Fitting a nanobody to a VapC family toxin

A surface that mixes greasy and charged side chains poses a chemical problem: a binder must cover the hydrocarbon without stranding charges away from water. This site on a type II toxin-antitoxin system VapC family toxin from Acidobacteriota is such a surface, with leucine and valine lying among lysines and acids.

Target: MIGLDSNTLLRFILKDDPLHTPRARAVLHALTPQDPGWIGIGTLFEIVWVLTQGKKLPREAISHVLTELLLLDTLIFEQDEVLESALLRFRTTNADLSDCLIAASAKAAGCRITYTFDRIAARDAGMELAP

Starting nanobody: QVQLVESGGGLVQAGGSLRLSCVVSGSTVSGNFLGWYRQAPGKQRELVAAIIGDSIIYYVDSVKGRFTISKDNAKKTVYLQMNSLKPEDTADYFCNLIVLAPDPSEVWGQGTQVTVSS

Modelled complex:
């Protein structure tokens, strides 16, 4: 099992670097279901930040990209159920994906509430307005 | 300076076809985000189709199987083939480019009107 950082995955997904995309492709193509790539929750949050804030891709494109990654049998997400839950909420509401992930991750850890000052996150992402 | 010019819109009967073109000047269409959006009167602009990083292709559900996005890197042109058109497809169609590297920047075309009559 091989760990993957956000830069390796982003170069593979976006194909935006003539020097590093071919190397990232080679790493991803060497993965198998018996020797998969592993994506930690920290790496996932960084990818989401880059796609939303760095590259400013539309919500539909971000959701589609992450769904395509979930379908690969050569990749393991640390908490794939958290990502699946967050994507469902992201597609059906106006919430930011990072907020959906924060709330879903906290729920998976056994938190009864995730507090926020953001009204949209409280309405749509599964959070609650802080007092 | 990057510019996008759409063409190929017009009036068409329901069930007909149109091919939209978007010519890009001042940038490449390789390795970027390339999108077609549409906006009907009184509605928000919606993403219809996109090519992400040359190979990841998105379609909104309402056009799957009817619309095809493609590009020609040499001609710096993005296409939207629209088949089996419905009155609900009536909108202004806009080409969108996001240059992903080195620094992201976003450019819009002026739009081309598509009208589908029953």
């Amino acid at each position: 099992m091989i760990g993957l950082d956000s830069n390796t995955l982003l170069r593979f997904i976006l194909k935006d670097d003539p020097l590093h995309t071919p190397r990232a492709r080679a790493v991803l193509h060497a993965l198998t279901p018996q020797d998969p790539g592993w994506i930690g929750i920290g790496t996932l949050f960084e990818i989401v930040w880059v796609l939303t804030q760095g590259k400013k891709l539309p919500r539909e494109a971000i959701s589609h990209v992450l769904t395509e990654l979930l379908l690969l049998d050569t990749l393991i997400f640390e908490q794939d159920e958290v990502l699946e839950s967050a994507l469902l909420r992201f597609r059906t509401t106006n919430a930011d994906l990072s907020d959906c992930l924060i709330a879903a991750s906290a729920k998976a850890a056994g938190c009864r509430i995730t507090y926020t000052f953001d009204r949209i996150a409280a309405r749509d992402a599964g959070m609650e307005l802080a007092p | 300076q990057v510019q996008l010019v759409e063409s190929g819109g017009g009036l068409v009967q329901a069930g007909g076809s149109l091919r939209l073109s978007c010519v890009v000047s001042g940038s490449t269409v390789s390795g970027n985000f390339l999108g077609w959006y549409r906006q009907a009167p009184g509605k928000q602009r919606e993403l219809v189709a996109a090519i992400i990083g040359d190979s990841i292709i998105y379609y909104v559900d309402s056009v799957k199987g009817r619309f095809t996005i493609s590009k020609d890197n040499a001609k710096k042109t993005v296409y939207l083939q629209m088949n089996s058109l419905k009155p609900e497809d009536t909108a202004d169609y806009f080409c969108n480019l996001i240059v992903l590297a080195p620094d992201p920047s976003e450019v819009w075309g002026q739009g081309t009107q598509v009208t589908v009559s029953s």

All structures and binding outcomes here are computational estimates, and none has been measured. Residues are numbered sequentially along each chain, without an antibody numbering scheme.

At the start, the nanobody's F33, in CDR1, rests on the target's L57 and P58. CDR2 lies along the target helix bearing E60, A61, H64 and V65, while CDR3 reaches target L14, D16, K55 and L57. Every mutation is in the nanobody, and each trial is compared with the baseline, the best design so far.

Trial 1. G31L+F33A makes the modelled interaction much weaker. In CDR1, G31 only grazes target L14, K15 and D16, while F33 covers L57 and P58. The variant has no reliable docked position, so its contacts are unknown. Alanine may leave a hollow where the ring was, or leucine may crowd the glycine's place. The baseline stays.

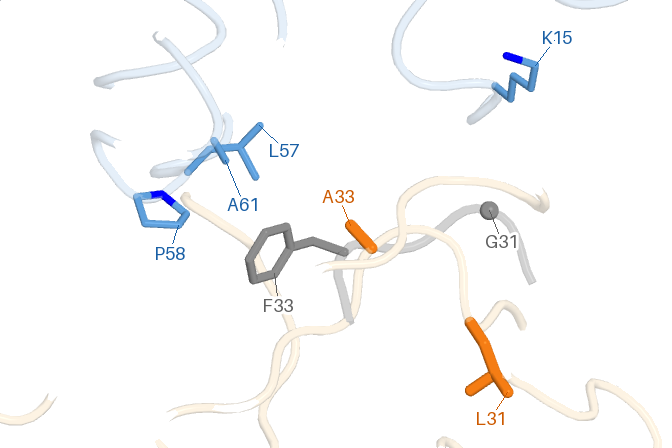
G31L+F33A laid onto the earlier pose near target K15, L57 and P58, with old side chains gray, new ones orange and target residues blue. These views use one predicted model apiece and draw its polar contacts as dashes; the discussion ignores those that don't recur across predictions.

Trial 2. With G53K+I57N, the nanobody is far less likely to bind, by the model. In CDR2, G53 sits at the edge of target I13, L14 and K15, and the backbone of I57 hydrogen-bonds to H64. No convincing complex emerges. Lysine adds bulk and positive charge near the target's own K15, a plausible cause. Neither mutation is kept.

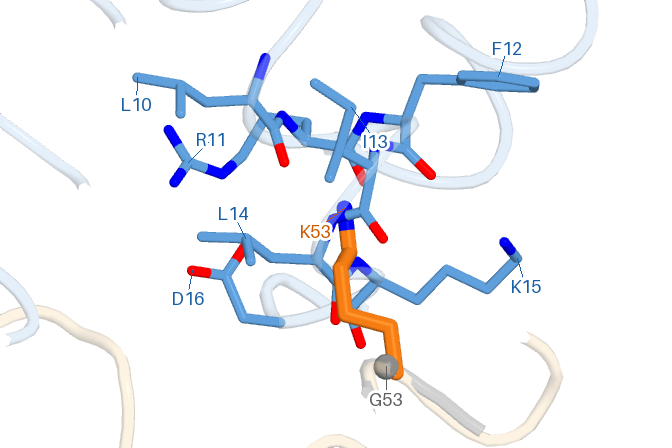
G53K laid onto the earlier pose beside target I13, L14 and K15.

Trial 3. F33L+L100F sharply weakens the modelled interaction. F33 lies against target L57 and P58; L100, in CDR3, touches L14 and K55 and hydrogen-bonds to K55 through its backbone. The exchange preserves overall composition, yet the model cannot place the variant with confidence, suggesting that shape matters as well as greasiness. The baseline is unchanged.

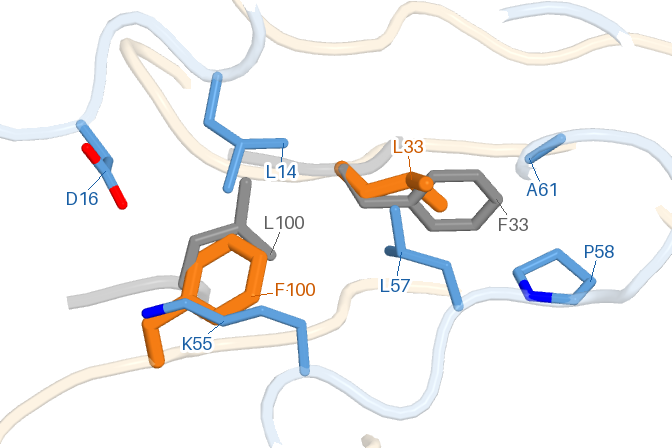
F33L+L100F laid onto the earlier pose among target L14, K55, L57 and P58.

Trial 4. I98W+P104W leaves predicted binding far weaker. These CDR3 residues meet target L57 and K55, respectively, and with tryptophans in their place the binding geometry becomes uncertain. Such large, rigid rings may not fit where compact side chains did. Both mutations are dropped.

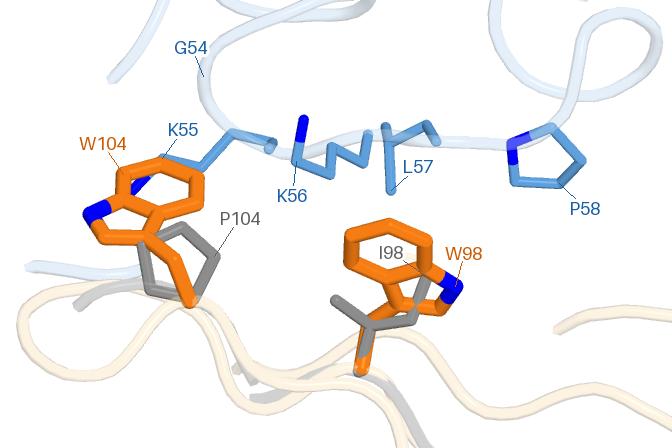
I98W+P104W laid onto the earlier pose near target K55 and L57.

Trial 5. S55N+D103S makes the modelled interaction stronger. In CDR2, asparagine keeps the hydrogen bond that serine made to target K15, and the neighbouring D54 now leans against that lysine. Position 103, in CDR3, has no lasting target contact before or after. Closer cover of K15 may help, but the mutations' shares cannot be separated. This becomes the baseline.

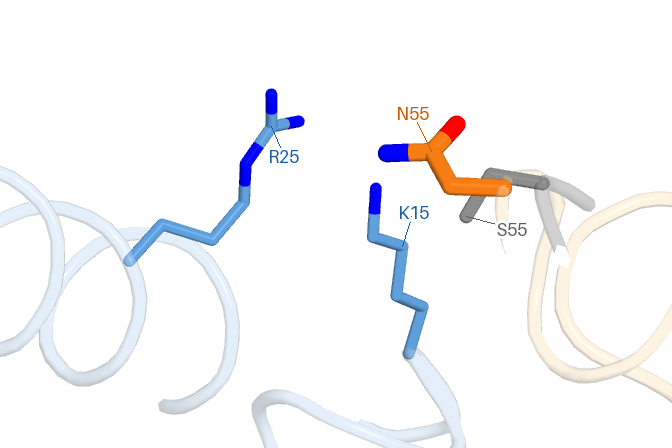
S55N with target K15 and R25.

Trial 6. S30D+P104G is more likely to bind, by the model. S30, in CDR1, had no consistent partner, whereas aspartate forms a salt bridge with target K15. In CDR3, position 104 trades proline's contact with K55 for a hydrogen bond between its backbone and that of target G54, and the backbone of P102 gains one to K55. Glycine offers flexibility and a backbone NH that proline lacks, so either mutation could contribute. Both carry forward.

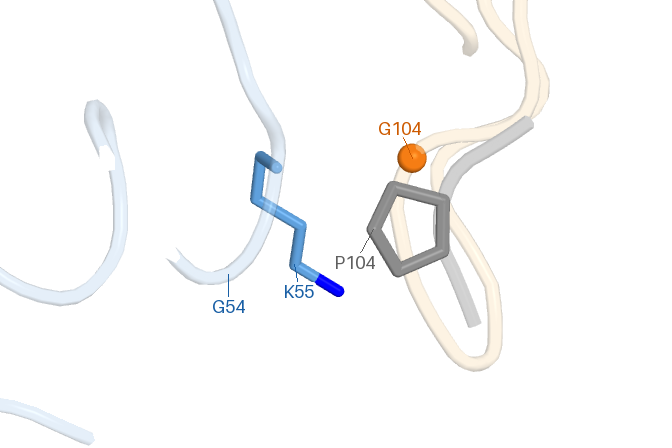
P104G beside target G54 and K55.

Trial 7. Under D30K+F33T, the modelled interaction gets much weaker. In CDR1, the acid paired with target K15 becomes a like charge, and the ring covering L57 and P58 becomes small and polar. Either change could explain why no dependable complex is predicted. The baseline holds.

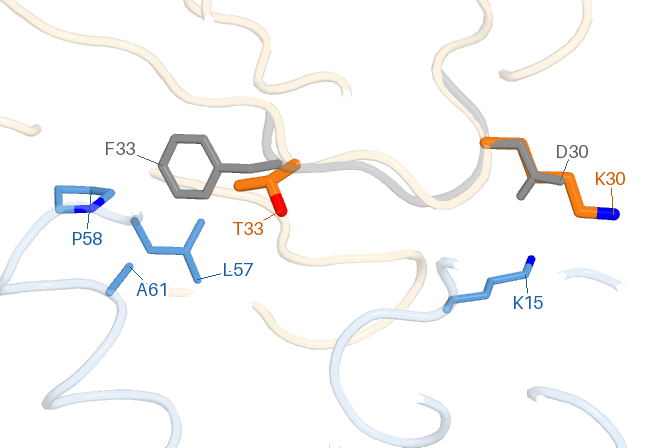
D30K+F33T laid onto the earlier pose near target K15, L57 and P58.

Trial 8. G53R+D54W greatly lowers the predicted chance of binding. In the baseline's CDR2, the G53 backbone hydrogen-bonds to target R25, and D54 both touches K15 and forms a salt bridge with it. The variant finds no clear seat. It removes an acid and brings bulk and positive charge toward basic residues, probably a poor match. It is set aside.

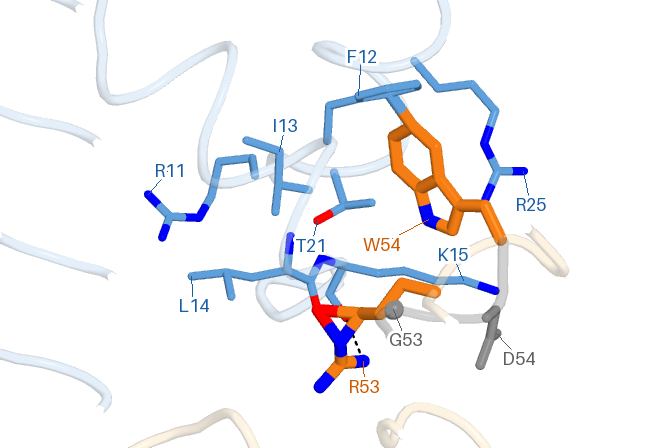
G53R+D54W near target L14, K15 and R25.

Trial 9. D54R+Y58D is far less likely to bind, by the model. In CDR2, D54 pairs with target K15, and the Y58 ring rests against E60 and H64. The new contacts cannot be read reliably, but each mutation would put like charges together: arginine by K15, aspartate by E60. Neither is retained.

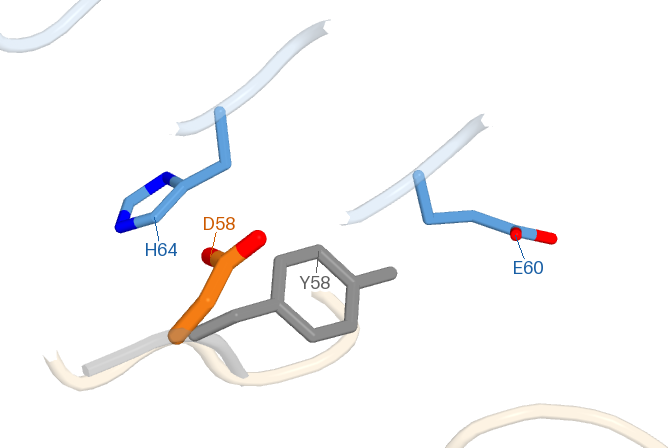
Y58D laid onto the earlier pose beside target E60 and H64.

Trial 10. N32D+I52F weakens the modelled interaction severely. N32, in CDR1, just brushes target L14, while I52, in CDR2, fits against A61 and V65. The model loses confidence in the complex. A charge beside leucine may be costly, or phenylalanine may not suit the space isoleucine fills. The baseline remains.

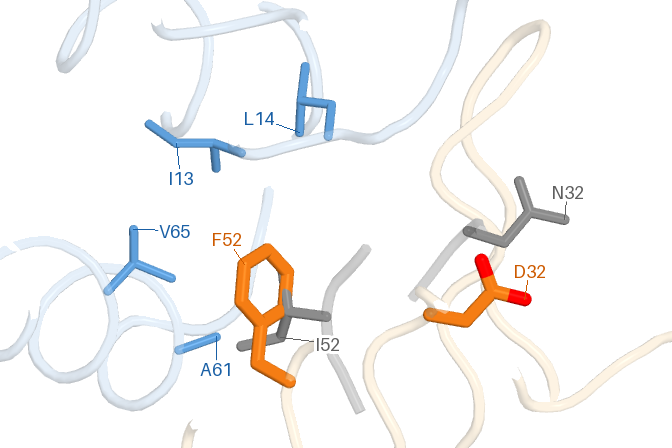
N32D+I52F with target L14, A61 and V65.

Trial 11. For F33I+N55Q, predicted binding is much weaker. F33 covers target L57 and P58, whereas N55 by now only skims R25. Again no trustworthy arrangement results. Alanine, leucine, threonine and isoleucine at 33 have all accompanied large losses, suggesting a need for the flat ring, though each came with another mutation. The baseline stands.

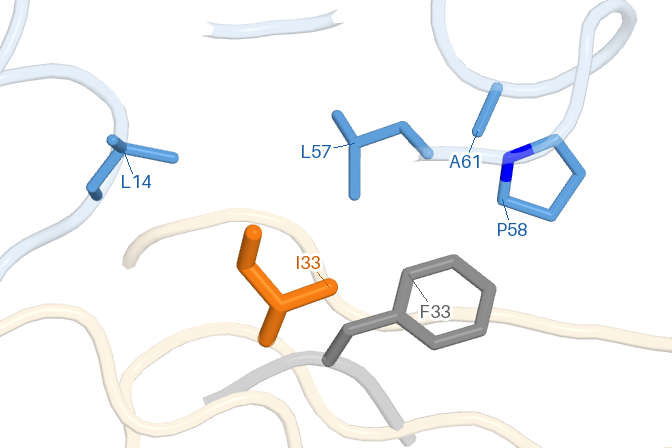
F33I near target L14, L57 and P58.

Trial 12. G31A+I52L makes the modelled interaction far weaker. Position 31 loses its faint touch on target L14 and K15, and leucine at 52 keeps V65 but exchanges A61 for I13 and L57. The nanobody's N55, I98 and L100 gain contacts with target F12, K56 and L57, respectively. However, D30 loses its salt bridge to K15, and L100 loses its hold on K55. Small changes apparently shift the whole fit, and the pair is discarded.

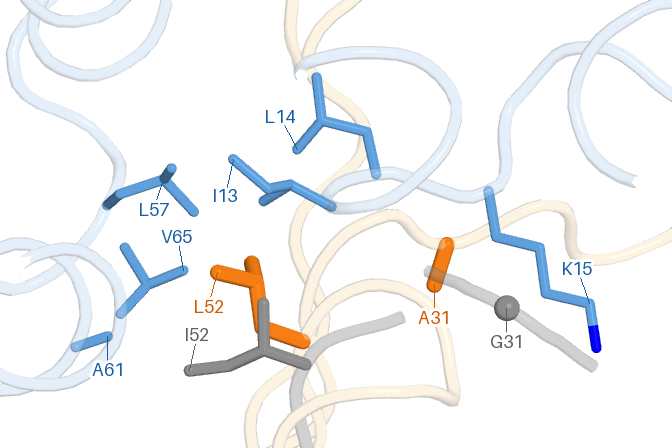
G31A+I52L among target I13, K15, L57, A61 and V65.

Trial 13. I57S+A101W is less likely to bind, by the model. Serine in CDR2 preserves the backbone hydrogen bond to target H64. In CDR3, alanine was marginally in touch with D16 and K55, and tryptophan only grazes D16. These small differences do not explain the loss. The baseline is kept.

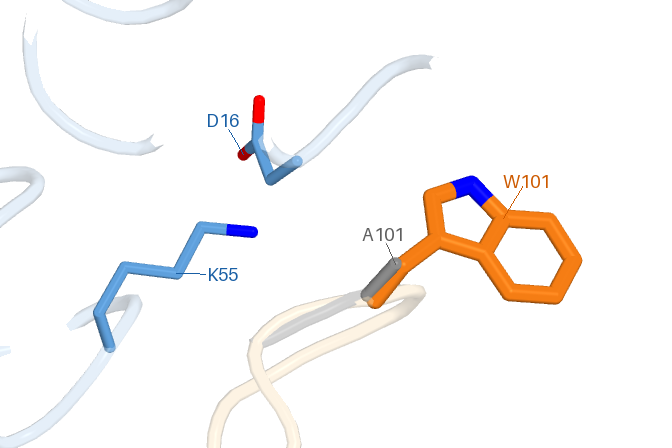
A101W near target D16 and K55.

Trial 14. With V99R+G104P in CDR3, the modelled interaction gets weaker. Position 99 makes no regular target contact either way. Restoring proline at 104 recovers its contact with target K55 but removes the backbone bond to G54, and P102 loses its bond to K55. This reverses the CDR3 changes of trial 6 and points to a preference for glycine, although arginine may contribute. Neither mutation carries forward.

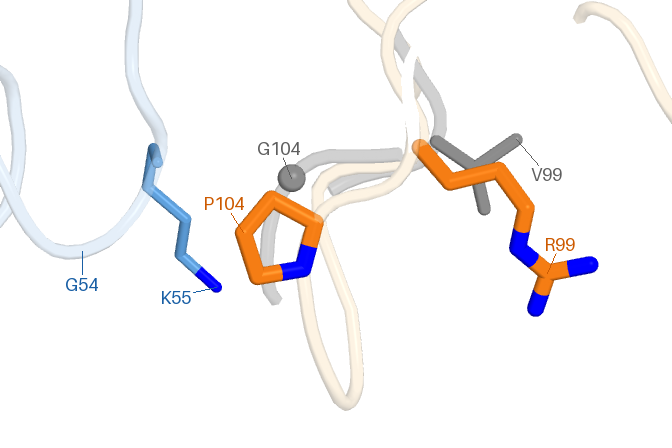
V99R+G104P with target G54 and K55.

Trial 15. G53Y+D54Q cuts predicted binding steeply. In CDR2, tyrosine reaches target L14 and L57, replacing glycine's backbone bond to R25, while neutral glutamine hardly meets K15. Both D54's and D30's salt bridges to K15 disappear, along with L100's contact with L14 and G104's bond to G54. The added hydrophobic contact seems poor compensation. The baseline stays.

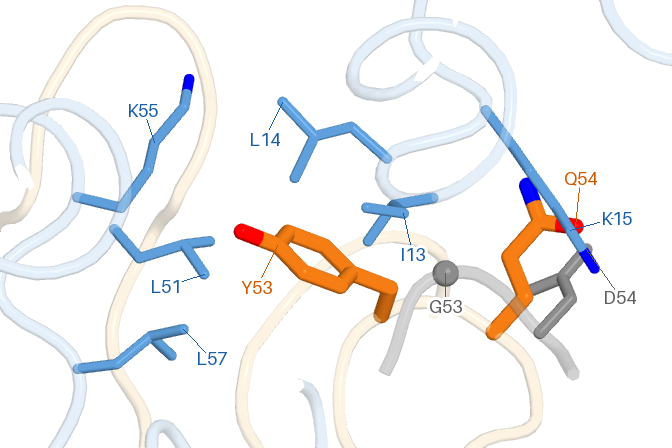
G53Y+D54Q among target L14, K15 and L57.

Trial 16. I56M+P102S strengthens the modelled interaction. In CDR2, isoleucine touched only target V65, whereas the longer, flexible methionine also reaches E68 and L69. Serine in CDR3 keeps the backbone bond to K55. The nanobody's N55 gains a hydrogen bond to the backbone of target F12, while G104 loses its bond to G54. Wider coverage of the helix is a plausible reason, though methionine is not tested alone. This is the new baseline.

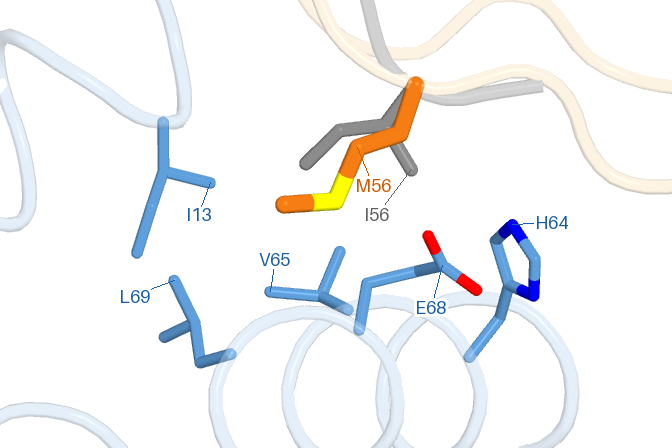
I56M against target V65, E68 and L69.

Trial 17. I52Y+S102F is much less likely to bind, by the model. Tyrosine keeps contact with target A61 and V65 and adds a hydrogen bond to the A61 backbone; phenylalanine retains the backbone bond to K55. Yet nearby G53 loses target R25, N55 loses F12, and M56 loses L69. The larger ring at 52 may displace the rest of CDR2. Both mutations are left behind.

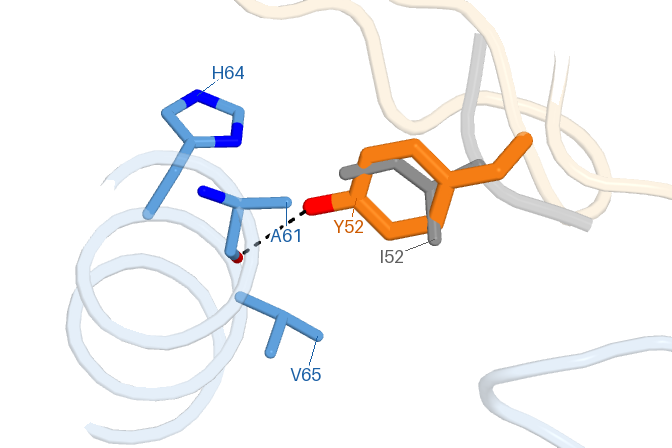
I52Y beside target A61, H64 and V65.

The best design comes from trial 16 and carries S30D+S55N+I56M+P102S+D103S+P104G. It has a confidently modelled interface and is predicted to bind far better than the starting nanobody.

Final nanobody: QVQLVESGGGLVQAGGSLRLSCVVSGSTVDGNFLGWYRQAPGKQRELVAAIIGDNMIYYVDSVKGRFTISKDNAKKTVYLQMNSLKPEDTADYFCNLIVLASSGSEVWGQGTQVTVSS

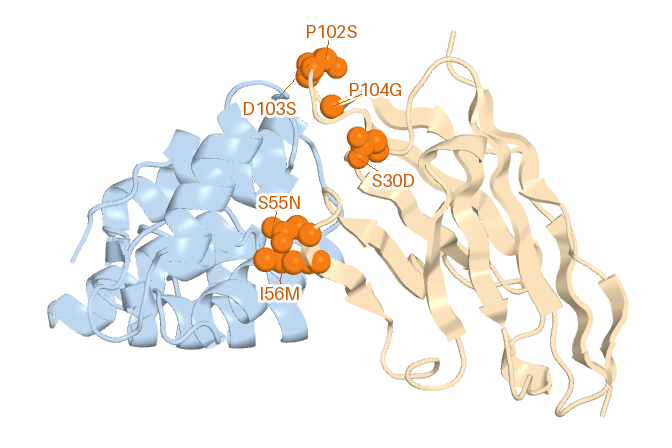
The final complex, with the target pale blue, the nanobody pale orange and side chains that differ from the start as orange spheres.

For this target, the predictions favor closely fitted hydrophobic side chains, though paired mutations make each preference an inference. An aromatic F33 and aliphatic I98 cover target L57, and L100 meets L14 and K55. I52 fits A61 and V65, flexible M56 extends to L69, the Y58 ring lies on E60 and H64, and framework L47 touches P58 and E60.

Around these, the predictions favor acids at nanobody positions 30 and 54 facing target K15, an asparagine at 55 bonding to the F12 backbone, and glycine at 31, 53 and 104. The nanobody's backbone supplies hydrogen bonds from 53 to target R25, from 57 to H64, and from 100 and 102 to K55. The changes to avoid, by the model, are positive charge near K15, an acid facing E60, loss of the ring at 33, reshaping I52, and bulky additions at 53 or along CDR3.